# Mutations at a nanobody interface with a Streptomyces BON domain protein

The target is a BON domain-containing protein from Streptomyces, and the binder is a nanobody (VHH). All structures and binding effects described here, however plausible, are computed rather than measured.

Target sequence: MPAPNSAPRIVSRADLLKVFLRTDEELATEIRRTVVERLFPLSHEAVKVTVTEGIATLTGQVRDSHLLGMAERLTHSVEGIVQVHCQLETPTSP

Starting nanobody: QVQLQESGGGLVQAGGSLRLSCAASGNVTSIFFAGWYRQAPGKEREFVASIFDFGPTVYADSVKGRFTISRDNAKNTVYLQMNSLKPEDTAVYYCAVDLDFRPRPGEPYDYWGQGTQVTVSS

The predicted pose of the binder on its target:
């Protein structure tokens, strides 16, 4: 039902943001599926992703340190993410 | 619209080798991310290997050192070289690709092939 709408939008600012912005939980889910599961298919369940007001935090242990920079970069590429705290750890030599 | 065709499967003796191919055709310019998965009877589909267009690869522990994923960008084709095959590698092998990075709600891959059977006899 297309409606050409010349009337002012009646929604509140918060309602308008909901239409154009994804929730923190939606962003975290996207990061898990598109970044974490792609980069760390064997250890993705050990990676925790939280998003708060567009700030993504990745924690946990992964096996391959050479992918940490990529995890941060790809997470930053998700629309709606404004900052990434990549706190993933890898096993290190003592 | 893109279609994926796997090939190269078949029956092989333990210790042997096979090379699987996954050719993408249709409206495809490049492949950003590709993977191989396999499913044995009565088991869930499991990850085998993946490759990004910029080079990095990831392998399941069970195949590391025996399998090599590679790609030929001119042919929009992804390969899985399988060496030192074991009966437990018997499965239907599926390829899957994403054409770009952009995440899609619900599914991590844009396209999946129909699968190719690999059977390793002892």
């Amino acid at each position: 039902m297309p409606a050409p709408n010349s009337a002012p939008r009646i929604v509140s600012r918060a309602d308008l943001l909901k239409v154009f912005l994804r929730t923190d939980e939606e962003l975290a889910t996207e990061i898990r599926r598109t970044v974490v599961e792609r980069l760390f298919p064997l250890s993705h369940e050990a990676v925790k992703v939280t998003v708060t007001e567009g700030i993504a935090t990745l924690t946990g242990q992964v096996r391959d340190s050479h992918l940490l920079g990529m995890a941060e970069r790809l997470t930053h590429s998700v629309e709606g993410i404004v900052q990434v705290h990549c706190q993933l750890e890898t096993p290190t030599s003592p | 619209q893109v279609q994926l065709q796997e090939s190269g499967g078949g029956l092989v003796q333990a210790g042997g080798s096979l090379r699987l191919s996954c050719a993408a055709s249709g409206n495809v310019t490049s492949i950003f991310f590709a993977g191989w998965y396999r499913q044995a009877p009565g088991k869930e589909r499991e990850f085998v290997a993946s490759i990004f267009d910029f080079g990095p690869t990831v392998y399941a522990d069970s195949v590391k050192g025996r399998f090599t994923i590679s790609r030929d960008n001119a042919k929009n084709t992804v390969y899985l070289q399988m060496n030192s095959l074991k009966p437990e590698d018997t499965a239907v092998y599926y390829c899957a690709v994403d054409l770009d990075f952009r995440p899609r709600p619900g599914e991590p891959y844009d396209y999946w092939g129909q699968g190719t059977q690999v059977t390793v006899s002892s």

Numbering runs sequentially along each chain and follows no antibody scheme.

The starting design sits on a largely helical surface. Binder Phe33 in CDR1 packs against target Arg38, which also forms a salt bridge with Asp98 in CDR3. In CDR2, Phe52 touches target Arg38 and Leu39, Phe54 meets Met70, and Val58 meets Pro41. In CDR3, Phe101 rests on target Leu74 and Ser77, and Pro103 on Glu30 and Thr34. The framework adds Phe47 against target Pro41 and a salt bridge from Asp61 to target Arg63.

Each variant is built on the best design so far, called the parent sequence. All mutations are in the binder.

## The surroundings of target Arg38

The binder bearing p.Phe52Ile, p.Asp98Tyr and p.Gly106Asp is predicted to stick to the target less well than the parent sequence. It has no reliable pose, so its new contacts are unknown. The mutations remove the ring lying on target Arg38 and Leu39, replace the salt-bridging aspartate with a bulky aromatic, and add charge beside target Arg33. Any of these could contribute.

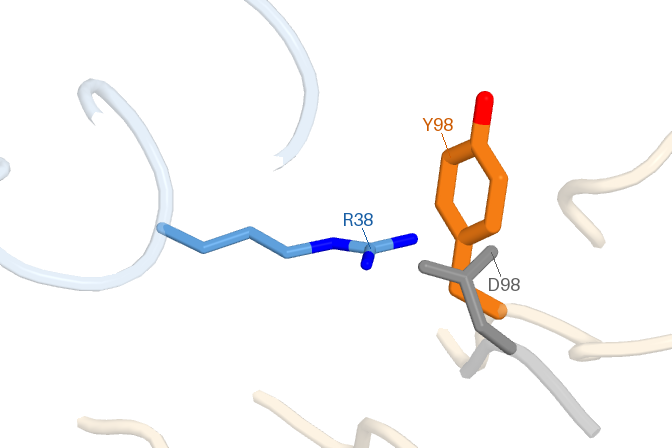
Mutation p.Asp98Tyr beside target Arg38, overlaid on the parent pose, with the old side chain gray, the new one orange and target residues blue. In every panel, a dashed line is a polar contact in that particular model; some don't hold up in repeat predictions, and the text doesn't count them.

The variant with p.Ser50Arg and p.Glu107Leu is predicted to show weaker binding than the parent sequence. Binder Ser50 only grazes target Arg38, and Glu107 has no lasting contact. The variant cannot be placed with confidence, but a long cation at position 50 could crowd and repel the target arginine.

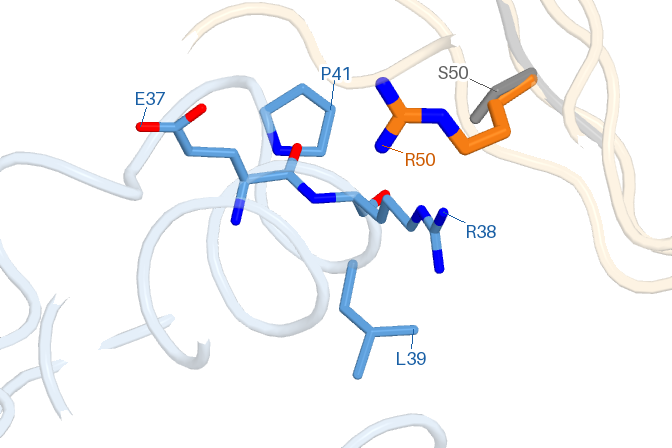
Mutation p.Ser50Arg, overlaid on the parent pose, with target Glu37, Arg38, Leu39 and Pro41.

For p.Phe33Leu with p.Glu107Gly, the predicted result is better binding than the parent sequence. Binder Leu33 packs against target Arg38 as the phenylalanine did, so this contact does not need a ring. Gly107 lightly touches target Arg33, where the glutamate had no steady partner. A smaller hydrophobe or a more flexible CDR3 may ease the fit, although the two effects cannot be separated. Both mutations are carried forward.

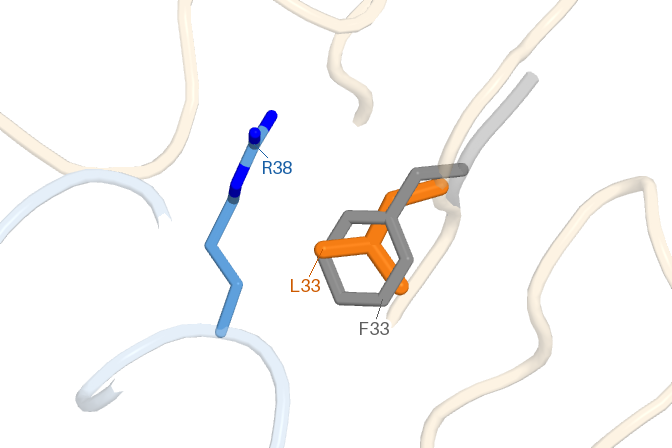
Mutation p.Phe33Leu beside target Arg38.

## CDR1 and the hydrophobic face of CDR2

With p.Phe32Pro, p.Phe52His and p.Asp98Leu, the binder is predicted to bind far more weakly than the new parent sequence. In that parent, binder Phe32 lies against target Arg38, Phe52 against Leu39, and Asp98 retains its salt bridge. No dependable pose emerges for the variant. Proline may distort CDR1, histidine is a more polar partner for leucine, and Leu98 cannot pair with a charge.

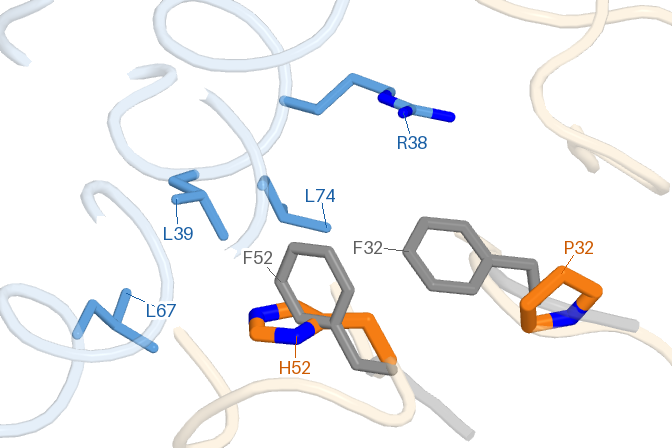
Mutations p.Phe52His and p.Phe32Pro, overlaid on the parent pose, with target Arg38, Leu39, Leu67 and Leu74.

Relative to the parent sequence, p.Phe32Val with p.Pro103Ile makes the modelled interaction weaker. Binder Phe32 and Pro103 both pack on target Arg38 in the parent, with the proline also touching Thr34. The variant's placement is uncertain. Both replacements are hydrophobic, which suggests that the ring's reach or the proline's backbone constraint matters beyond nonpolar character alone.

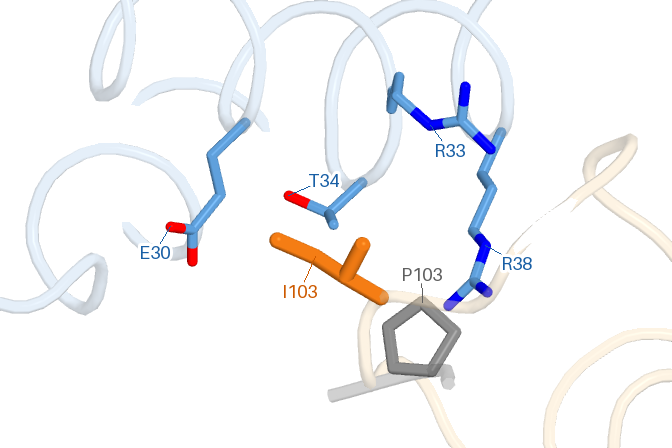
Mutation p.Pro103Ile with target Glu30, Arg33, Thr34 and Arg38.

With p.Leu33Lys, p.Phe52Gly and p.Gly106Thr, predicted binding deteriorates sharply from that of the parent sequence. No trustworthy pose is found. Lysine puts a positive charge where binder Leu33 meets target Arg38, while glycine strips away the side chain covering Leu39. Threonine may also restrict CDR3 where Gly106 brushes target Arg33.

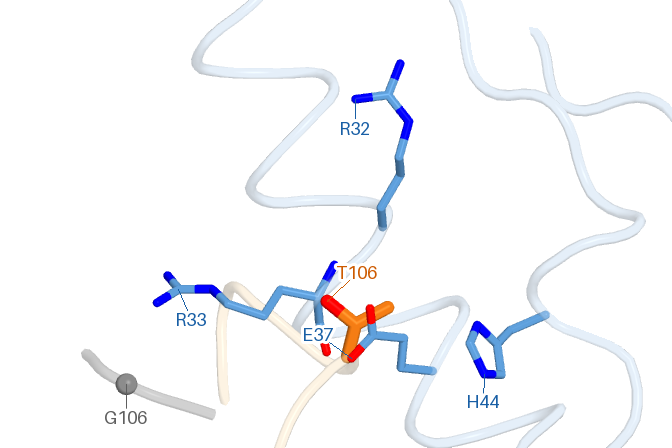
Mutation p.Gly106Thr, overlaid on the parent pose, with target Arg32, Arg33, Glu37 and His44.

The binder bearing p.Phe32Leu, p.Pro56Glu and p.Pro103Arg is expected to hold the target much less well than the parent sequence. Binder Pro56 normally rests on target Leu67, a poor partner for a carboxylate. Arg103 would bring like charge toward target Arg38, and Leu32 removes a ring from that same residue. These explanations remain inferences, since the variant has no settled pose.

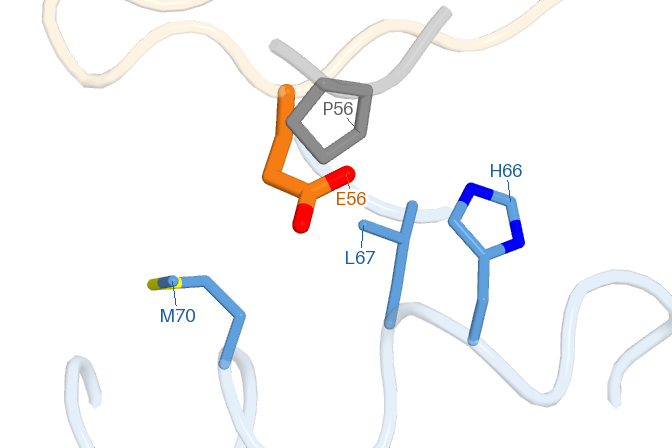
Mutation p.Pro56Glu with target His66, Leu67 and Met70.

## CDR3 and the neighboring CDR2 contacts

The variant with p.Pro56Ala, p.Asp98Ala and p.Pro108Val is expected to bind far more weakly than the parent sequence. It gives up the salt bridge to target Arg38 along with the binder prolines that touch target Leu67 and Arg38. Proline restricts backbone rotation, so both loops may lose shape. The variant does not dock convincingly, and the loss cannot be assigned to one mutation.

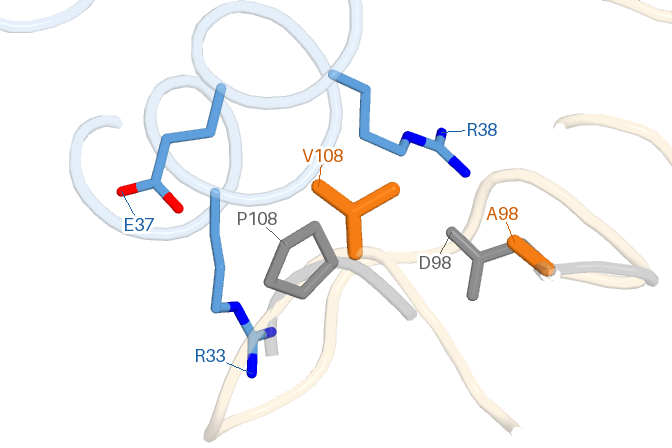
Mutations p.Pro108Val and p.Asp98Ala, overlaid on the parent pose, with target Arg33, Glu37 and Arg38.

For p.Phe101Tyr, p.Pro103Asp and p.Pro105Gln, the modelled outcome is much worse binding than the parent sequence. Binder Phe101 packs on target Leu74 and hydrogen-bonds through its backbone to Arg38. Tyrosine adds a hydroxyl that may be hard to accommodate there. The other mutations make the loop more polar and less rigid where Pro103 meets target Thr34 and Arg38 and Pro105 skims Arg33. The resulting contacts are unresolved.

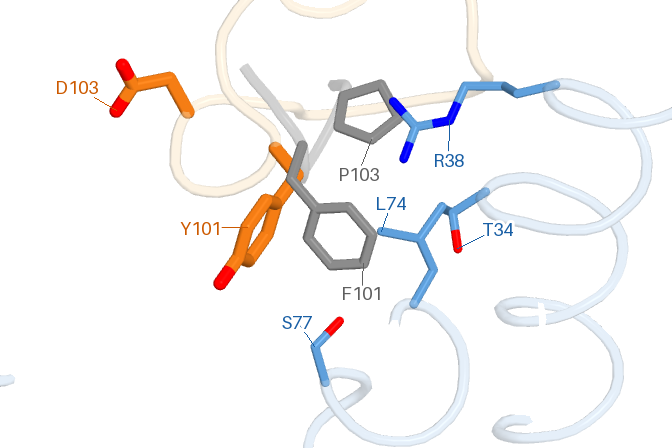
Mutations p.Phe101Tyr and p.Pro103Asp, overlaid on the parent pose, with target Thr34, Arg38, Leu74 and Ser77.

With p.Leu33Ile, p.Phe101Gly and p.Pro105Gly, the binder is computed to bind more weakly than the parent sequence. Gly101 has no side chain to cover target Leu74, Gly105 may further loosen CDR3, and isoleucine changes the branching against target Arg38. With no reliable pose, the contacts do not explain why this drastic truncation fares less badly than the preceding variant.

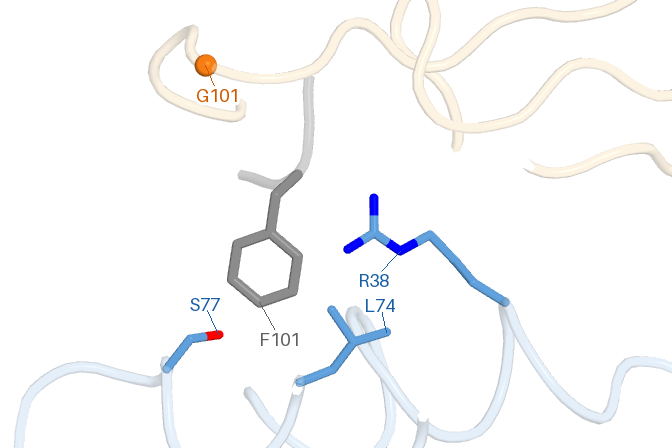
Mutation p.Phe101Gly, overlaid on the parent pose, with target Arg38, Leu74 and Ser77.

Relative to the parent sequence, p.Val58Ile, p.Asp98Ala and p.Pro105Ser make the predicted interaction far stronger. Binder Val58 packed on target Pro41, whereas the longer Ile58 also reaches Leu39 and Leu67. Ala98 loses the salt bridge and only grazes target Arg38, and Ser105 has no steady contact. Meanwhile, binder Pro108 gains packing on target Glu37 and a backbone hydrogen bond to Arg38.

Isoleucine plausibly fills the hydrophobic patch better while CDR3 settles differently, but no mutation is isolated. The salt bridge appears dispensable here, and the earlier loss with p.Asp98Ala may reflect the accompanying proline replacements. All three mutations are carried forward.

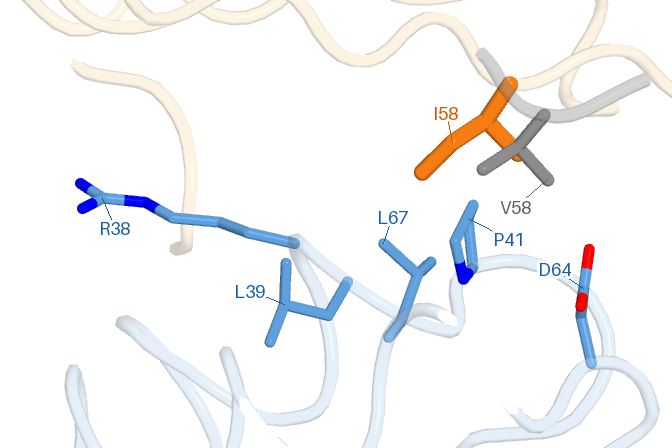
Mutation p.Val58Ile with target Arg38, Leu39, Pro41, Asp64 and Leu67.

## CDR3 along the target helices

With p.Asp100Glu, p.Phe101Gln and p.Gly107Glu, predicted binding falls far below that of the updated parent sequence. Binder Phe101 now nestles among target Thr34, Val35, Leu74, Ser77 and Val78, keeping its backbone bond to Arg38. Glutamine seems poorly suited to this largely nonpolar pocket. Asp100 and Gly107 only brush target Arg38 and Arg33, respectively, and the variant yields no clear pose to show how the glutamates sit.

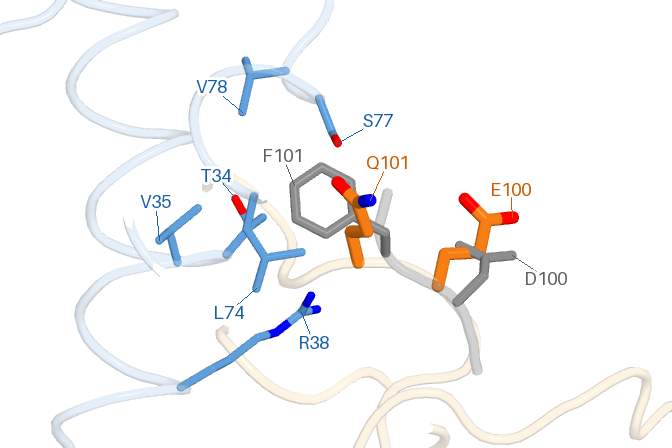
Mutations p.Phe101Gln and p.Asp100Glu, overlaid on the parent pose, with target Thr34, Val35, Arg38, Leu74, Ser77 and Val78.

The binder bearing p.Phe52Tyr and p.Pro108Tyr is predicted to stick far less well than the parent sequence. Tyr52 adds a hydroxyl where the phenylalanine packs on target Arg38 and Leu39. Tyr108 replaces the compact proline that lies on target Glu37 and bonds to Arg38. Buried polarity or excess bulk could be responsible, although the variant's position is undetermined.

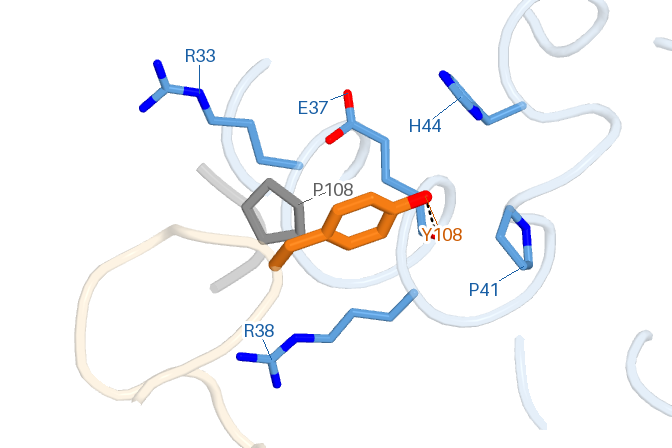
Mutation p.Pro108Tyr with target Arg33, Glu37, Arg38, Pro41 and His44.

The variant with p.Tyr59Trp, p.Ala98Asp and p.Gly106Trp is predicted to show much weaker binding than the parent sequence. Binder Trp59 touches target Leu42 as lightly as the tyrosine did, and Asp98 restores the salt bridge to Arg38. Trp106 packs on target Arg33 in place of the glycine's backbone hydrogen bond, while Pro108 loses its contacts with Glu37 and Arg38. The regained charge pair apparently does not compensate for an altered CDR3 fit, which either Asp98 or Trp106 could cause.

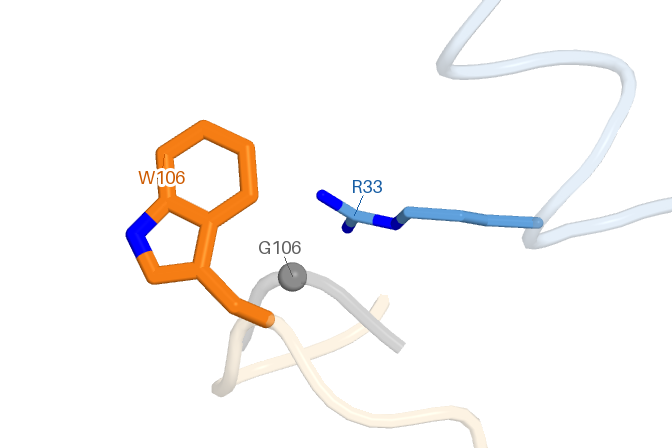
Mutation p.Gly106Trp beside target Arg33.

## Contacts around target Arg38, Leu39 and Leu67

For p.Ile58Glu, p.Asp100Gln and p.Gly107Trp, the computed result is far worse binding than the parent sequence. Glutamate places a charge where binder Ile58 packs among target Leu39, Pro41 and Leu67, and shedding its water there is probably costly. Gln100 removes a charge near target Arg38, and Trp107 adds bulk near Arg33. No credible pose is available to distinguish these effects.

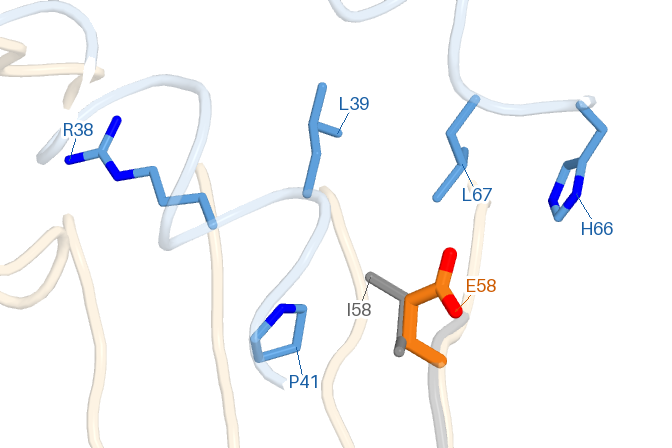
Mutation p.Ile58Glu, overlaid on the parent pose, with target Arg38, Leu39, Pro41, His66 and Leu67.

With p.Leu33Arg and p.Asp100Thr, the binder is expected to bind far more weakly than the parent sequence. Binder Leu33 packs on target Arg38 and Asp100 lightly touches it, so the pair adds positive charge and removes negative charge near a cation. Repulsion or lost nonpolar packing is plausible, though the variant cannot be positioned reliably.

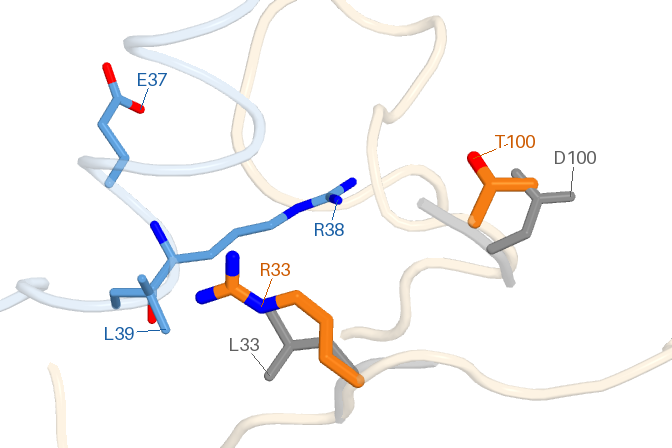
Mutations p.Leu33Arg and p.Asp100Thr, overlaid on the parent pose, with target Glu37, Arg38 and Leu39.

Relative to the parent sequence, p.Leu33Glu with p.Pro56Gln makes the predicted interaction far weaker. Polar side chains replace those packing on target Arg38 and Leu67, and the pose is again uncertain. Variants with either charge at binder position 33 fare poorly, which suggests a need for nonpolar contact there, although each carries other mutations.

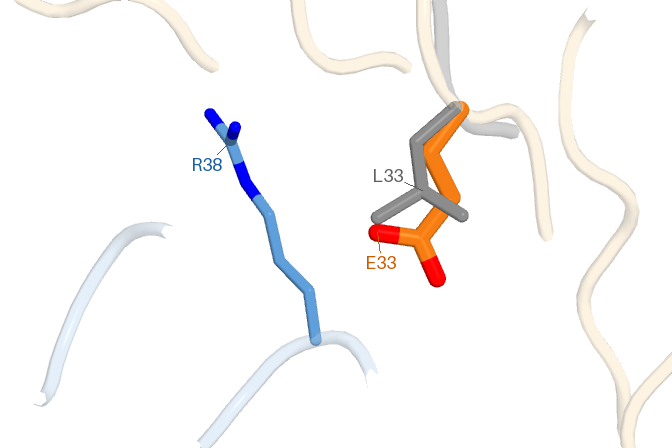
Mutation p.Leu33Glu beside target Arg38.

## What the predictions favor

The best design carries p.Phe33Leu, p.Val58Ile, p.Asp98Ala, p.Pro105Ser and p.Glu107Gly. It is predicted to bind far better than the starting nanobody, with moderate confidence in the modelled interface.

Final nanobody: QVQLQESGGGLVQAGGSLRLSCAASGNVTSIFLAGWYRQAPGKEREFVASIFDFGPTIYADSVKGRFTISRDNAKNTVYLQMNSLKPEDTAVYYCAVALDFRPRSGGPYDYWGQGTQVTVSS

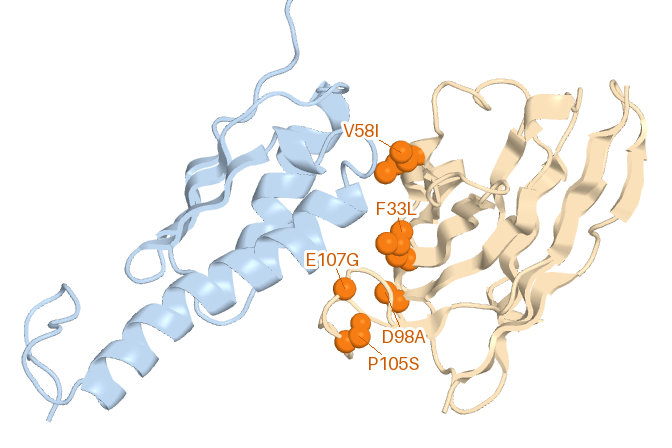
The final complex, with the target pale blue, the binder pale orange and side chains that differ from the start shown as orange spheres.

The predictions favor surrounding target Arg38 with nonpolar side chains, binder Leu33 and Phe52, and backbone hydrogen bonds from Phe101 and Pro108. A small residue at position 98 suits this arrangement without a salt bridge. On the hydrophobic face, they favor binder Ile58 against target Leu39, Pro41 and Leu67, Pro56 against Leu67, and Phe101 in the pocket around Val35, Leu74 and Val78. Binder Phe47, Phe54 and Asp61 also contact the target but remain untested.

In CDR3, the predictions favor prolines at 103 and 108 and glycines at 106 and 107. They disfavor charge at binder positions 33, 56 and 58, added cations near target Arg38, replacement of Phe32, Phe52 or Phe101, and bulky aromatics at 106 to 108. Because every variant combines mutations, these preferences are better supported as a pattern than at any single position.